# A helical minibinder against a plant prolyl isomerase

The target is a peptidyl-prolyl cis-trans isomerase from Euphyllophyta, possibly a single domain of the protein.

Target sequence: MLGWIRKGQLVPEFEEAAFSAPLNKVVRVKTKFGWHLLQALSERDAAFLHDMRPEELQRLLQDPNFCEVAQLIDVRELDEIEIASIKGFKAYPLSQFGLWGPQISSDLDPSKDTYVLCHHGVRSLQAAQWLQTQGFRKLYNIAGGIHQYSLRADNSIRTY

The starting binder has 68 residues: QRRKERRARKRETKRQFREMIREARRRGLSEFQIMVIKLIGERILNEDDEDENIPQRLRNVVDDFLQQ

Backbone model:
Amino acid sequence: MLGWIRKGQLVPEFEEAAFSAPLNKVVRVKTKFGWHLLQALSERDAAFLHDMRPEELQRLLQDPNFCEVAQLIDVRELDEIEIASIKGFKAYPLSQFGLWGPQISSDLDPSKDTYVLCHHGVRSLQAAQWLQTQGFRKLYNIAGGIHQYSLRADNSIRTY
Amino acid sequence: QRRKERRARKRETKRQFREMIREARRRGLSEFQIMVIKLIGERILNEDDEDENIPQRLRNVVDDFLQQ
């Protein structure tokens, strides 16, 4: 049993068989090392963490359905959020991590799309990487943070 | 003079904090935990008061993460 696999982890013959064969069916696979038996037992979408362009975030925020289903978190400190903010983002200040971190999987749903914002995209990338260790499967880091969002997407938001 | 002594204490406290961070990293804290410690520590170091307990407060921050 090989556990969870993704494309590119196996020799090509195994990969083709694992992703094309019916679940639970034993199939024969020939490689340069001989014949093998393979049974794929389950499948699920791979977890990811992607950078998202500010322009794409702006486009998504215009859809009310997006705002209802997406988890939008801002990890800046409260005094930074007071200067400028993007509507729809809930504050999870990193200096308060000791308070919100232990409860993150009950406050948010790890199976939902989660968008992480900070000032320049650096703190939020690290926070998103930590969220991966907590079982969050669909993560987006807002590239360049609110700073680039202000410059490239919504000029009404103050820079600082 | 007292302003000179304050700046010298602040520099020494910052040096001690950097050493605490290096030790925390050697003891296995993740880069995320180190980033959070630095954020909390910089806010403590930038307070205007002359809290003589700043080095201990910084150590407490680091120790809280080491106990997790």

The target's site combines helical residues (Asp79, Phe97, Arg123, Gln126, Ala127, Trp130) with loop residues (Glu77, Leu94, Ser95). Below, residues numbered 77 or higher are the target's, and the rest are the binder's. All structures and binding outcomes are computed, with no experimental measurement behind them.

The binder's second helix presents Phe32, Met35, Val36, Leu39, Ile40 and Arg43 to the site, and its third adds Phe65. Each variant is built on and compared with the template, the best design so far.

## The rim near Gln126

The predicted effect of Glu31→Ser with Lys38→Arg is favorable. Both lie in the second helix, where residue 31 only grazes Gln126 and residue 38 makes no lasting target contact, before or after. The contacts do not explain the gain. This variant becomes the template.

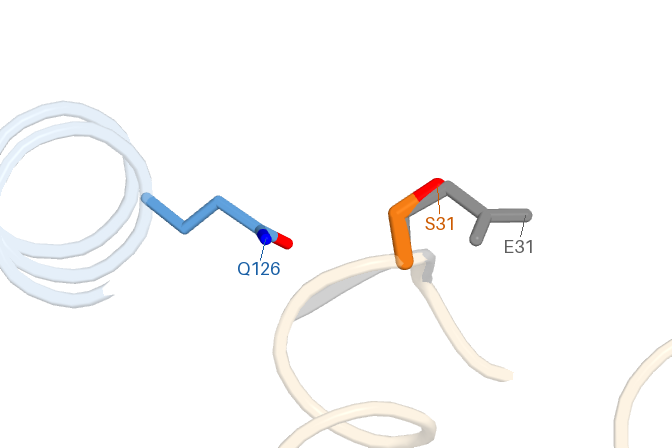
Glu31→Ser beside target Gln126, with the old side chain in gray, the new one in orange and the target's residues in blue. The close-ups each come from a single predicted structure, whose polar contacts are dashed; some don't hold up in repeat predictions, and the text doesn't count them.

## The Phe97 patch and the acidic edge

Together, Phe32→Leu and Ile40→Val sharply decrease predicted affinity. Phe32 rests against Leu94, Phe97, Gln126, Ala127 and Trp130, while leucine gives up Leu94 and Ala127. Val40 still meets Ser95 as isoleucine does. The smaller side chain at 32 probably underfills this largely hydrophobic patch.

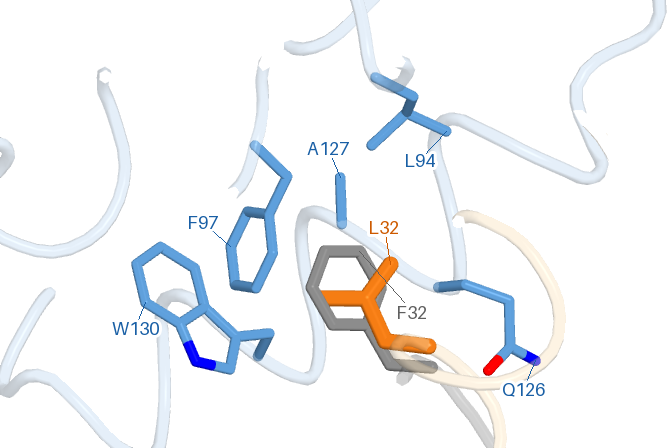
Phe32→Leu with target Leu94, Phe97, Gln126, Ala127 and Trp130.

After Arg43→Glu and Gln68→Asn, the binder likely binds far more loosely, and it cannot be placed reliably. The template's Arg43 lies against Glu77 and forms a salt bridge with Asp79, so a glutamate here could be repelled by both. Gln68, at the chain's end, has no stable contact to lose.

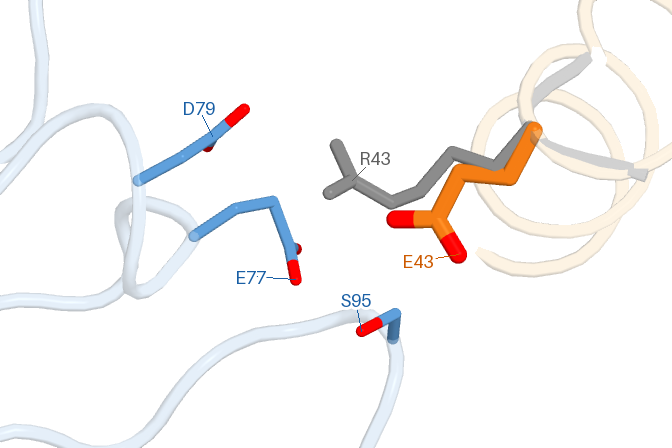
Arg43→Glu with target Glu77, Asp79 and Ser95.

Consider Phe32→Tyr with Arg43→Tyr, a pair predicted to worsen binding greatly. No dependable binding mode emerges. Tyrosine keeps the ring at 32 but adds a hydroxyl that may be hard to bury, and at 43 it removes the charge that pairs with Asp79.

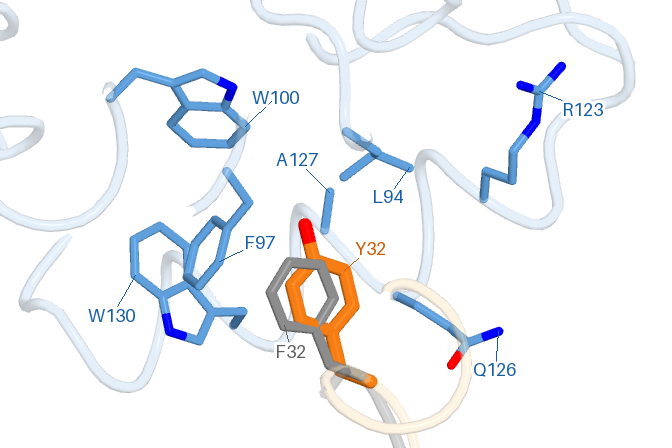
Phe32→Tyr, laid onto the template's pose, with target Leu94, Phe97, Trp100, Arg123, Gln126, Ala127 and Trp130.

With Phe32→Leu and Leu39→Gly, the binder is expected to hold the target much more loosely. Its placement is uncertain. Besides shrinking residue 32, this removes the side chain that covers Leu94 from position 39, and glycine may also loosen the helix.

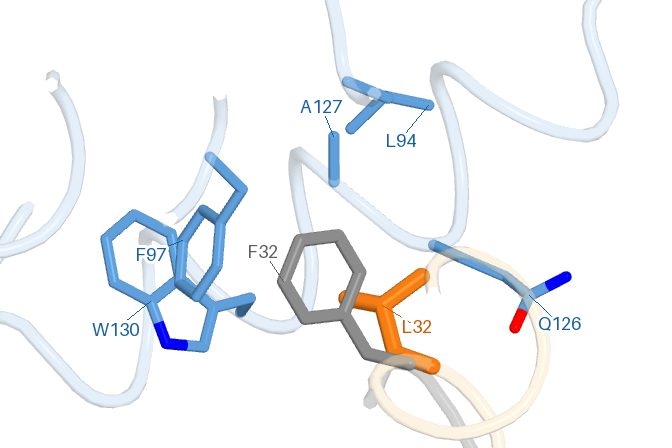
Phe32→Leu, laid onto the template's pose, with target Leu94, Phe97, Gln126, Ala127 and Trp130.

The computed effect of Phe32→Pro with Ile40→Val is strongly detrimental. Again the complex has no trustworthy arrangement. Proline offers little of the surface that phenylalanine spreads between Leu94 and Trp130, and valine shortens the side chain facing Ser95.

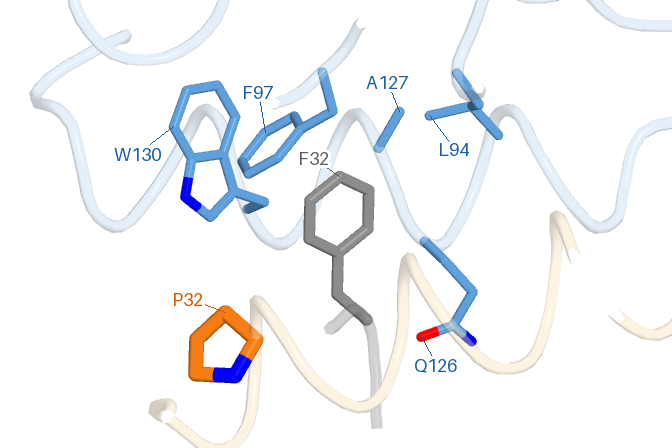
Phe32→Pro with target Leu94, Phe97, Gln126, Ala127 and Trp130.

Met35→Leu and Arg43→His lower predicted affinity by a wide margin, leaving the binder's position unresolved. The template's Met35 touches Leu94, Arg123 and Gln126, and leucine keeps its hydrophobic character. Histidine, shorter than arginine and mostly neutral, is the likelier problem beside the target's acids.

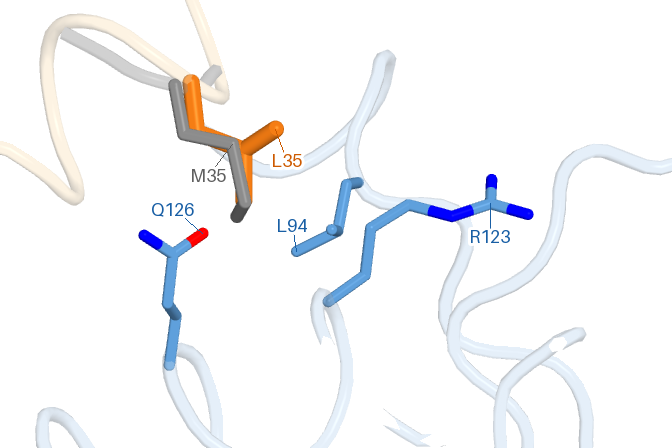
Met35→Leu with target Leu94, Arg123 and Gln126.

After Phe32→Pro and Arg43→Glu, binding is likely much weaker. The binder shifts: Pro32 reaches only Phe97 and Trp130, and Glu43 leaves the acids for Arg123. Met35 loses all its partners. New contacts from Gln33 to Phe97, Leu39 to Gln126 and Ile40 to Leu94 apparently do not compensate.

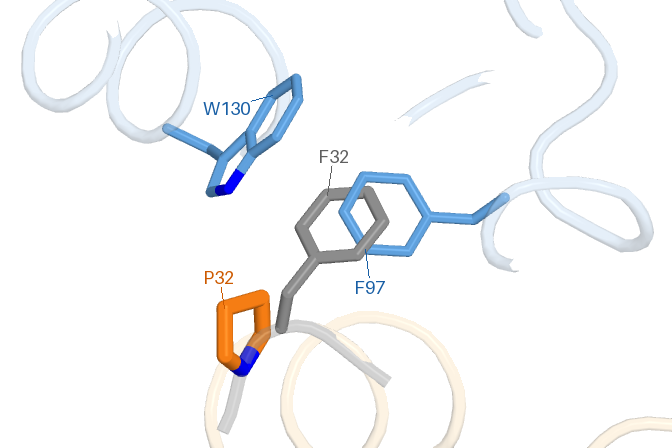
Phe32→Pro with target Phe97 and Trp130, with the old binder laid onto the new pose.

Val36→Ile with Arg43→Tyr worsens modelled binding considerably. Ile36 keeps valine's contacts with Leu94 and Phe97. Tyr43 lies against Glu77 and Ser95 but has no salt bridge to Asp79, which suggests that packing alone is a poor substitute for charge here.

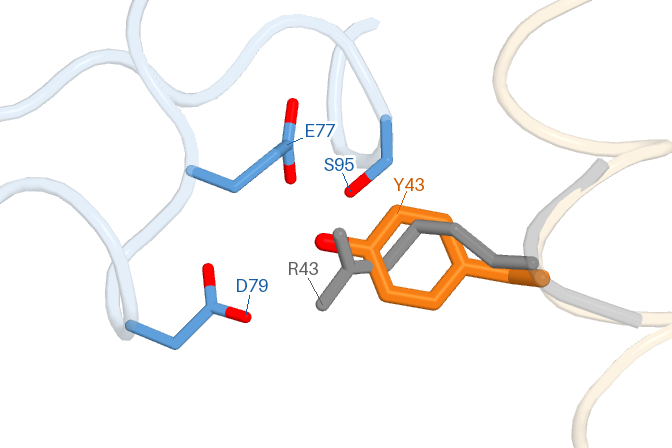
Arg43→Tyr with target Glu77, Asp79 and Ser95.

Carrying Phe32→Tyr and Val36→Arg, the binder is predicted to bind far less tightly. The complex does not settle convincingly. Both original residues contact Leu94 and Phe97, so a hydroxyl and a long charged side chain plausibly spoil the same nonpolar surface.

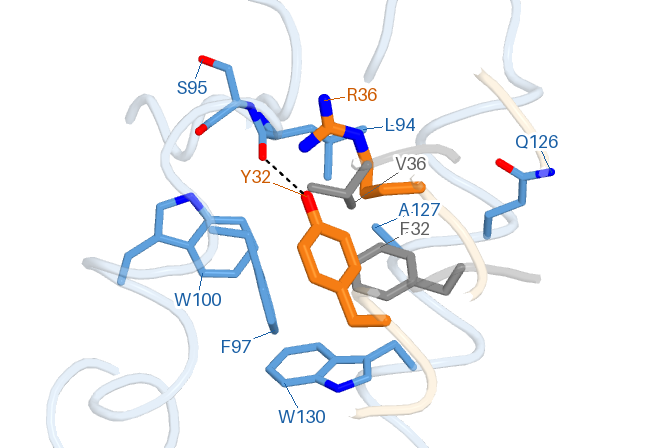
Phe32→Tyr and Val36→Arg with target Leu94, Ser95, Phe97, Trp100, Gln126, Ala127 and Trp130.

The predicted effect of Arg43→Ile with Phe65→Leu is detrimental. Ile43 merely brushes Ser95, leaving Glu77 and Asp79, while Leu65 no longer holds the third helix's contact with Phe97. Either loss could account for the decline.

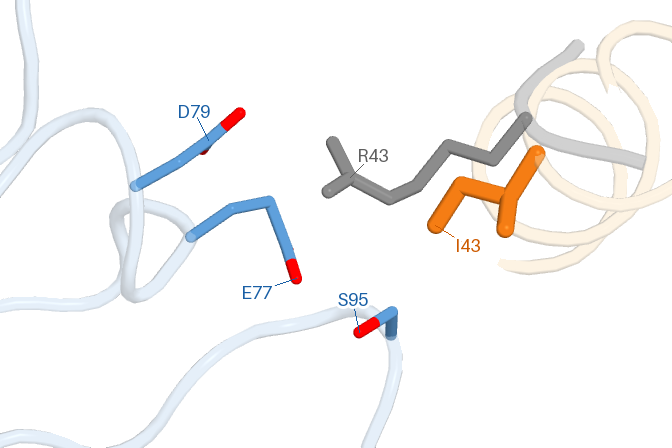
Arg43→Ile with target Glu77, Asp79 and Ser95.

## Along the second helix

Gln33→Ile and Met35→Leu together increase predicted affinity. Gln33 has no persistent target contact, whereas Ile33 sits against Phe97, and Leu35 retains Leu94, Arg123 and Gln126. The added hydrophobic cover may explain the gain, which comes even though Arg43 loses its Asp79 salt bridge and its packing against Glu77. Both mutations enter the template.

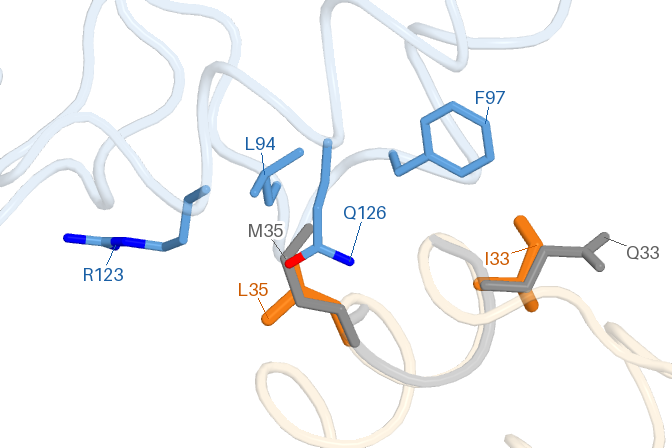
Met35→Leu and Gln33→Ile with target Leu94, Phe97, Arg123 and Gln126.

After Phe32→Met and Arg43→Met, the binder likely binds much more loosely. Met32 keeps the ring's partners except Gln126, but Phe65 comes away from Phe97. Met43 rests on Ser95, which arginine only skims. A flexible chain may fill the patch at 32 less well than a flat ring, and the charge at 43 is gone too.

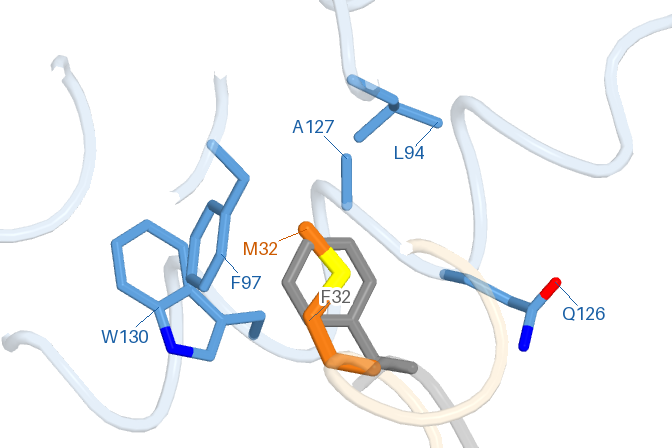
Phe32→Met with target Leu94, Phe97, Gln126, Ala127 and Trp130.

Consider Ile33→Ser with Arg43→His, which is expected to weaken binding greatly. Ser33 drops the contact with Phe97. His43 improves on arginine's glancing contacts, hydrogen-bonding to Glu77 and Ser95, yet this seems not to offset the lost hydrophobic surface, the lost charge, or both.

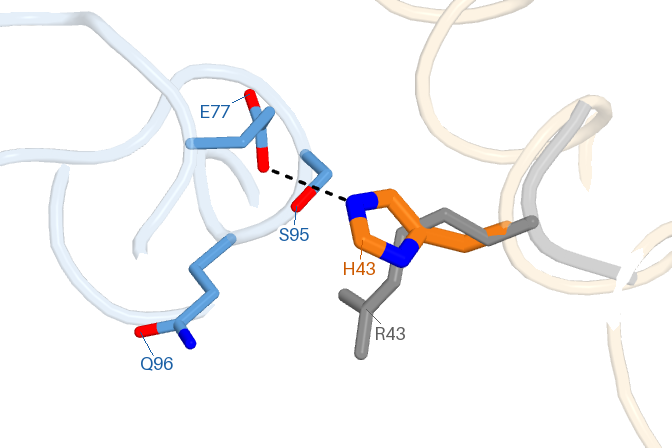
Arg43→His with target Glu77, Ser95 and Gln96.

With Gly41→Ala and Arg43→Lys, the binder is predicted to bind more tightly. Lys43 lies against Glu77 and Ser95 and forms a salt bridge with Glu77, where arginine only grazes them. Residue 41 stays clear of the target, but alanine may steady the helix. The two contributions cannot be separated, and both mutations pass into the template.

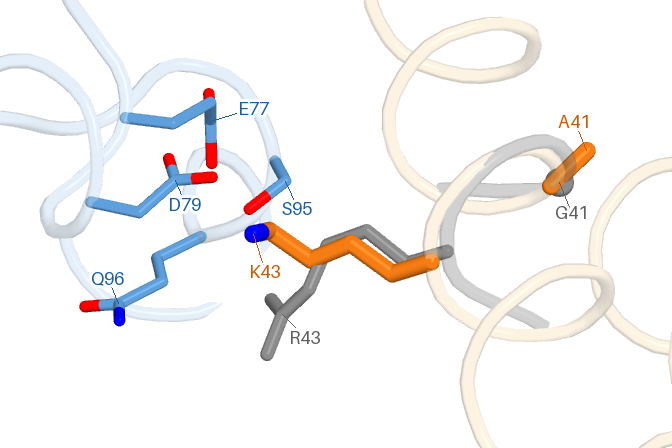
Arg43→Lys and Gly41→Ala with target Glu77, Asp79, Ser95 and Gln96.

## The periphery and the Leu94 face

The computed effect of Glu50→Asp with Asp64→Gly is about neutral. Neither position, one in a loop and one in the third helix, engages the target before or after. A backbone hydrogen bond appears between Ser31 and Gln126 without evident benefit, and the template is kept.

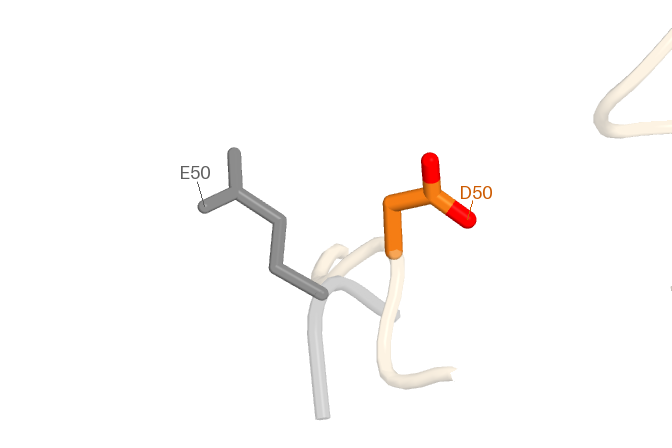
Glu50→Asp, with no target residue close enough to be drawn.

Phe32→Leu with Leu39→Gln steeply decreases predicted affinity. Leu32 again misses Leu94 and Ala127. Gln39 keeps Ser95, meets Glu77 and hydrogen-bonds to Arg123, but leaves Leu94. Leu35 also loses Leu94, and Phe65 loses Phe97. The polar gains apparently cannot repay the uncovered hydrophobic surface.

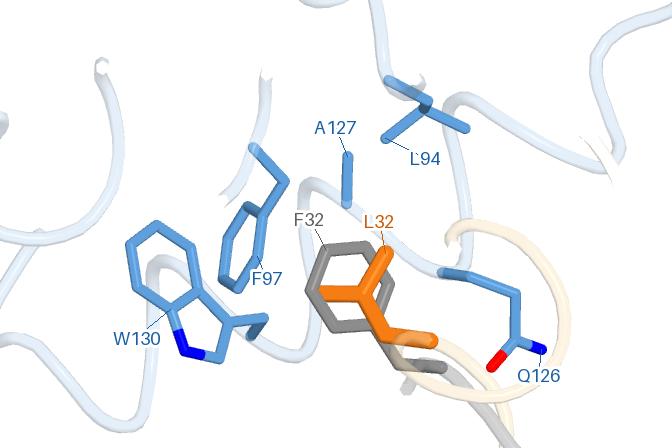
Phe32→Leu with target Leu94, Phe97, Gln126, Ala127 and Trp130.

After Arg3→Gln and Ser31→Glu, the binder likely binds much as before, so the template stands. Residue 3, in the first helix, has no target partner, and Glu31 skims Gln126 as serine does. Phe65 slips off Phe97 at no clear cost. Serine at 31 thus seems dispensable here.

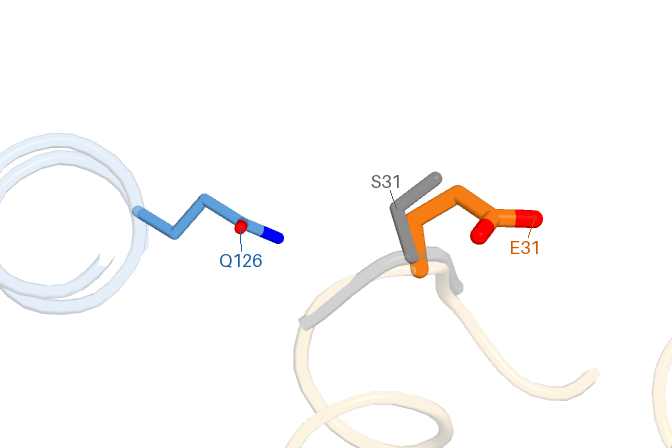
Ser31→Glu with target Gln126.

## What the target asks of a binder

The best design carries Glu31→Ser, Gln33→Ile, Met35→Leu, Lys38→Arg, Gly41→Ala and Arg43→Lys. It is predicted to bind far better than the start, with a confidently modelled interface.

Final sequence: QRRKERRARKRETKRQFREMIREARRRGLSSFIILVIRLIAEKILNEDDEDENIPQRLRNVVDDFLQQ

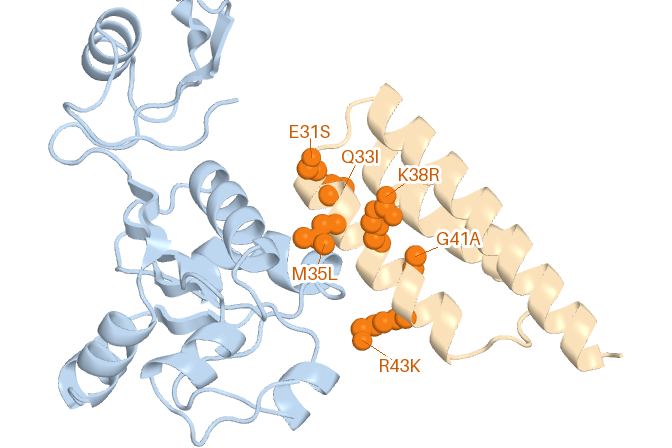
The final complex, with the target in pale blue, the binder in pale orange and the side chains that differ from the start as orange spheres.

The predictions favor a hydrophobic helical face built around Phe32, whose ring spans the target's Leu94, Phe97, Gln126, Ala127 and Trp130. Around it, Ile33 and Val36 cover Phe97, Leu35 meets Leu94, Arg123 and Gln126, Leu39 meets Leu94 and Ser95, and Ile40 rests on Ser95. Phe65 adds a contact with Phe97 that appears less essential. At 43 they favor a positive side chain facing the target's acidic edge, with lysine paired to Glu77 in the best design.

They disfavor leucine, methionine, tyrosine or proline at 32, polar residues at 33, 36 or 39, glycine at 39, and neutral or acidic residues at 43. Because every variant carries two mutations, these preferences are inferred from pairs, and they are firmest at 32 and 43, where the pattern repeats.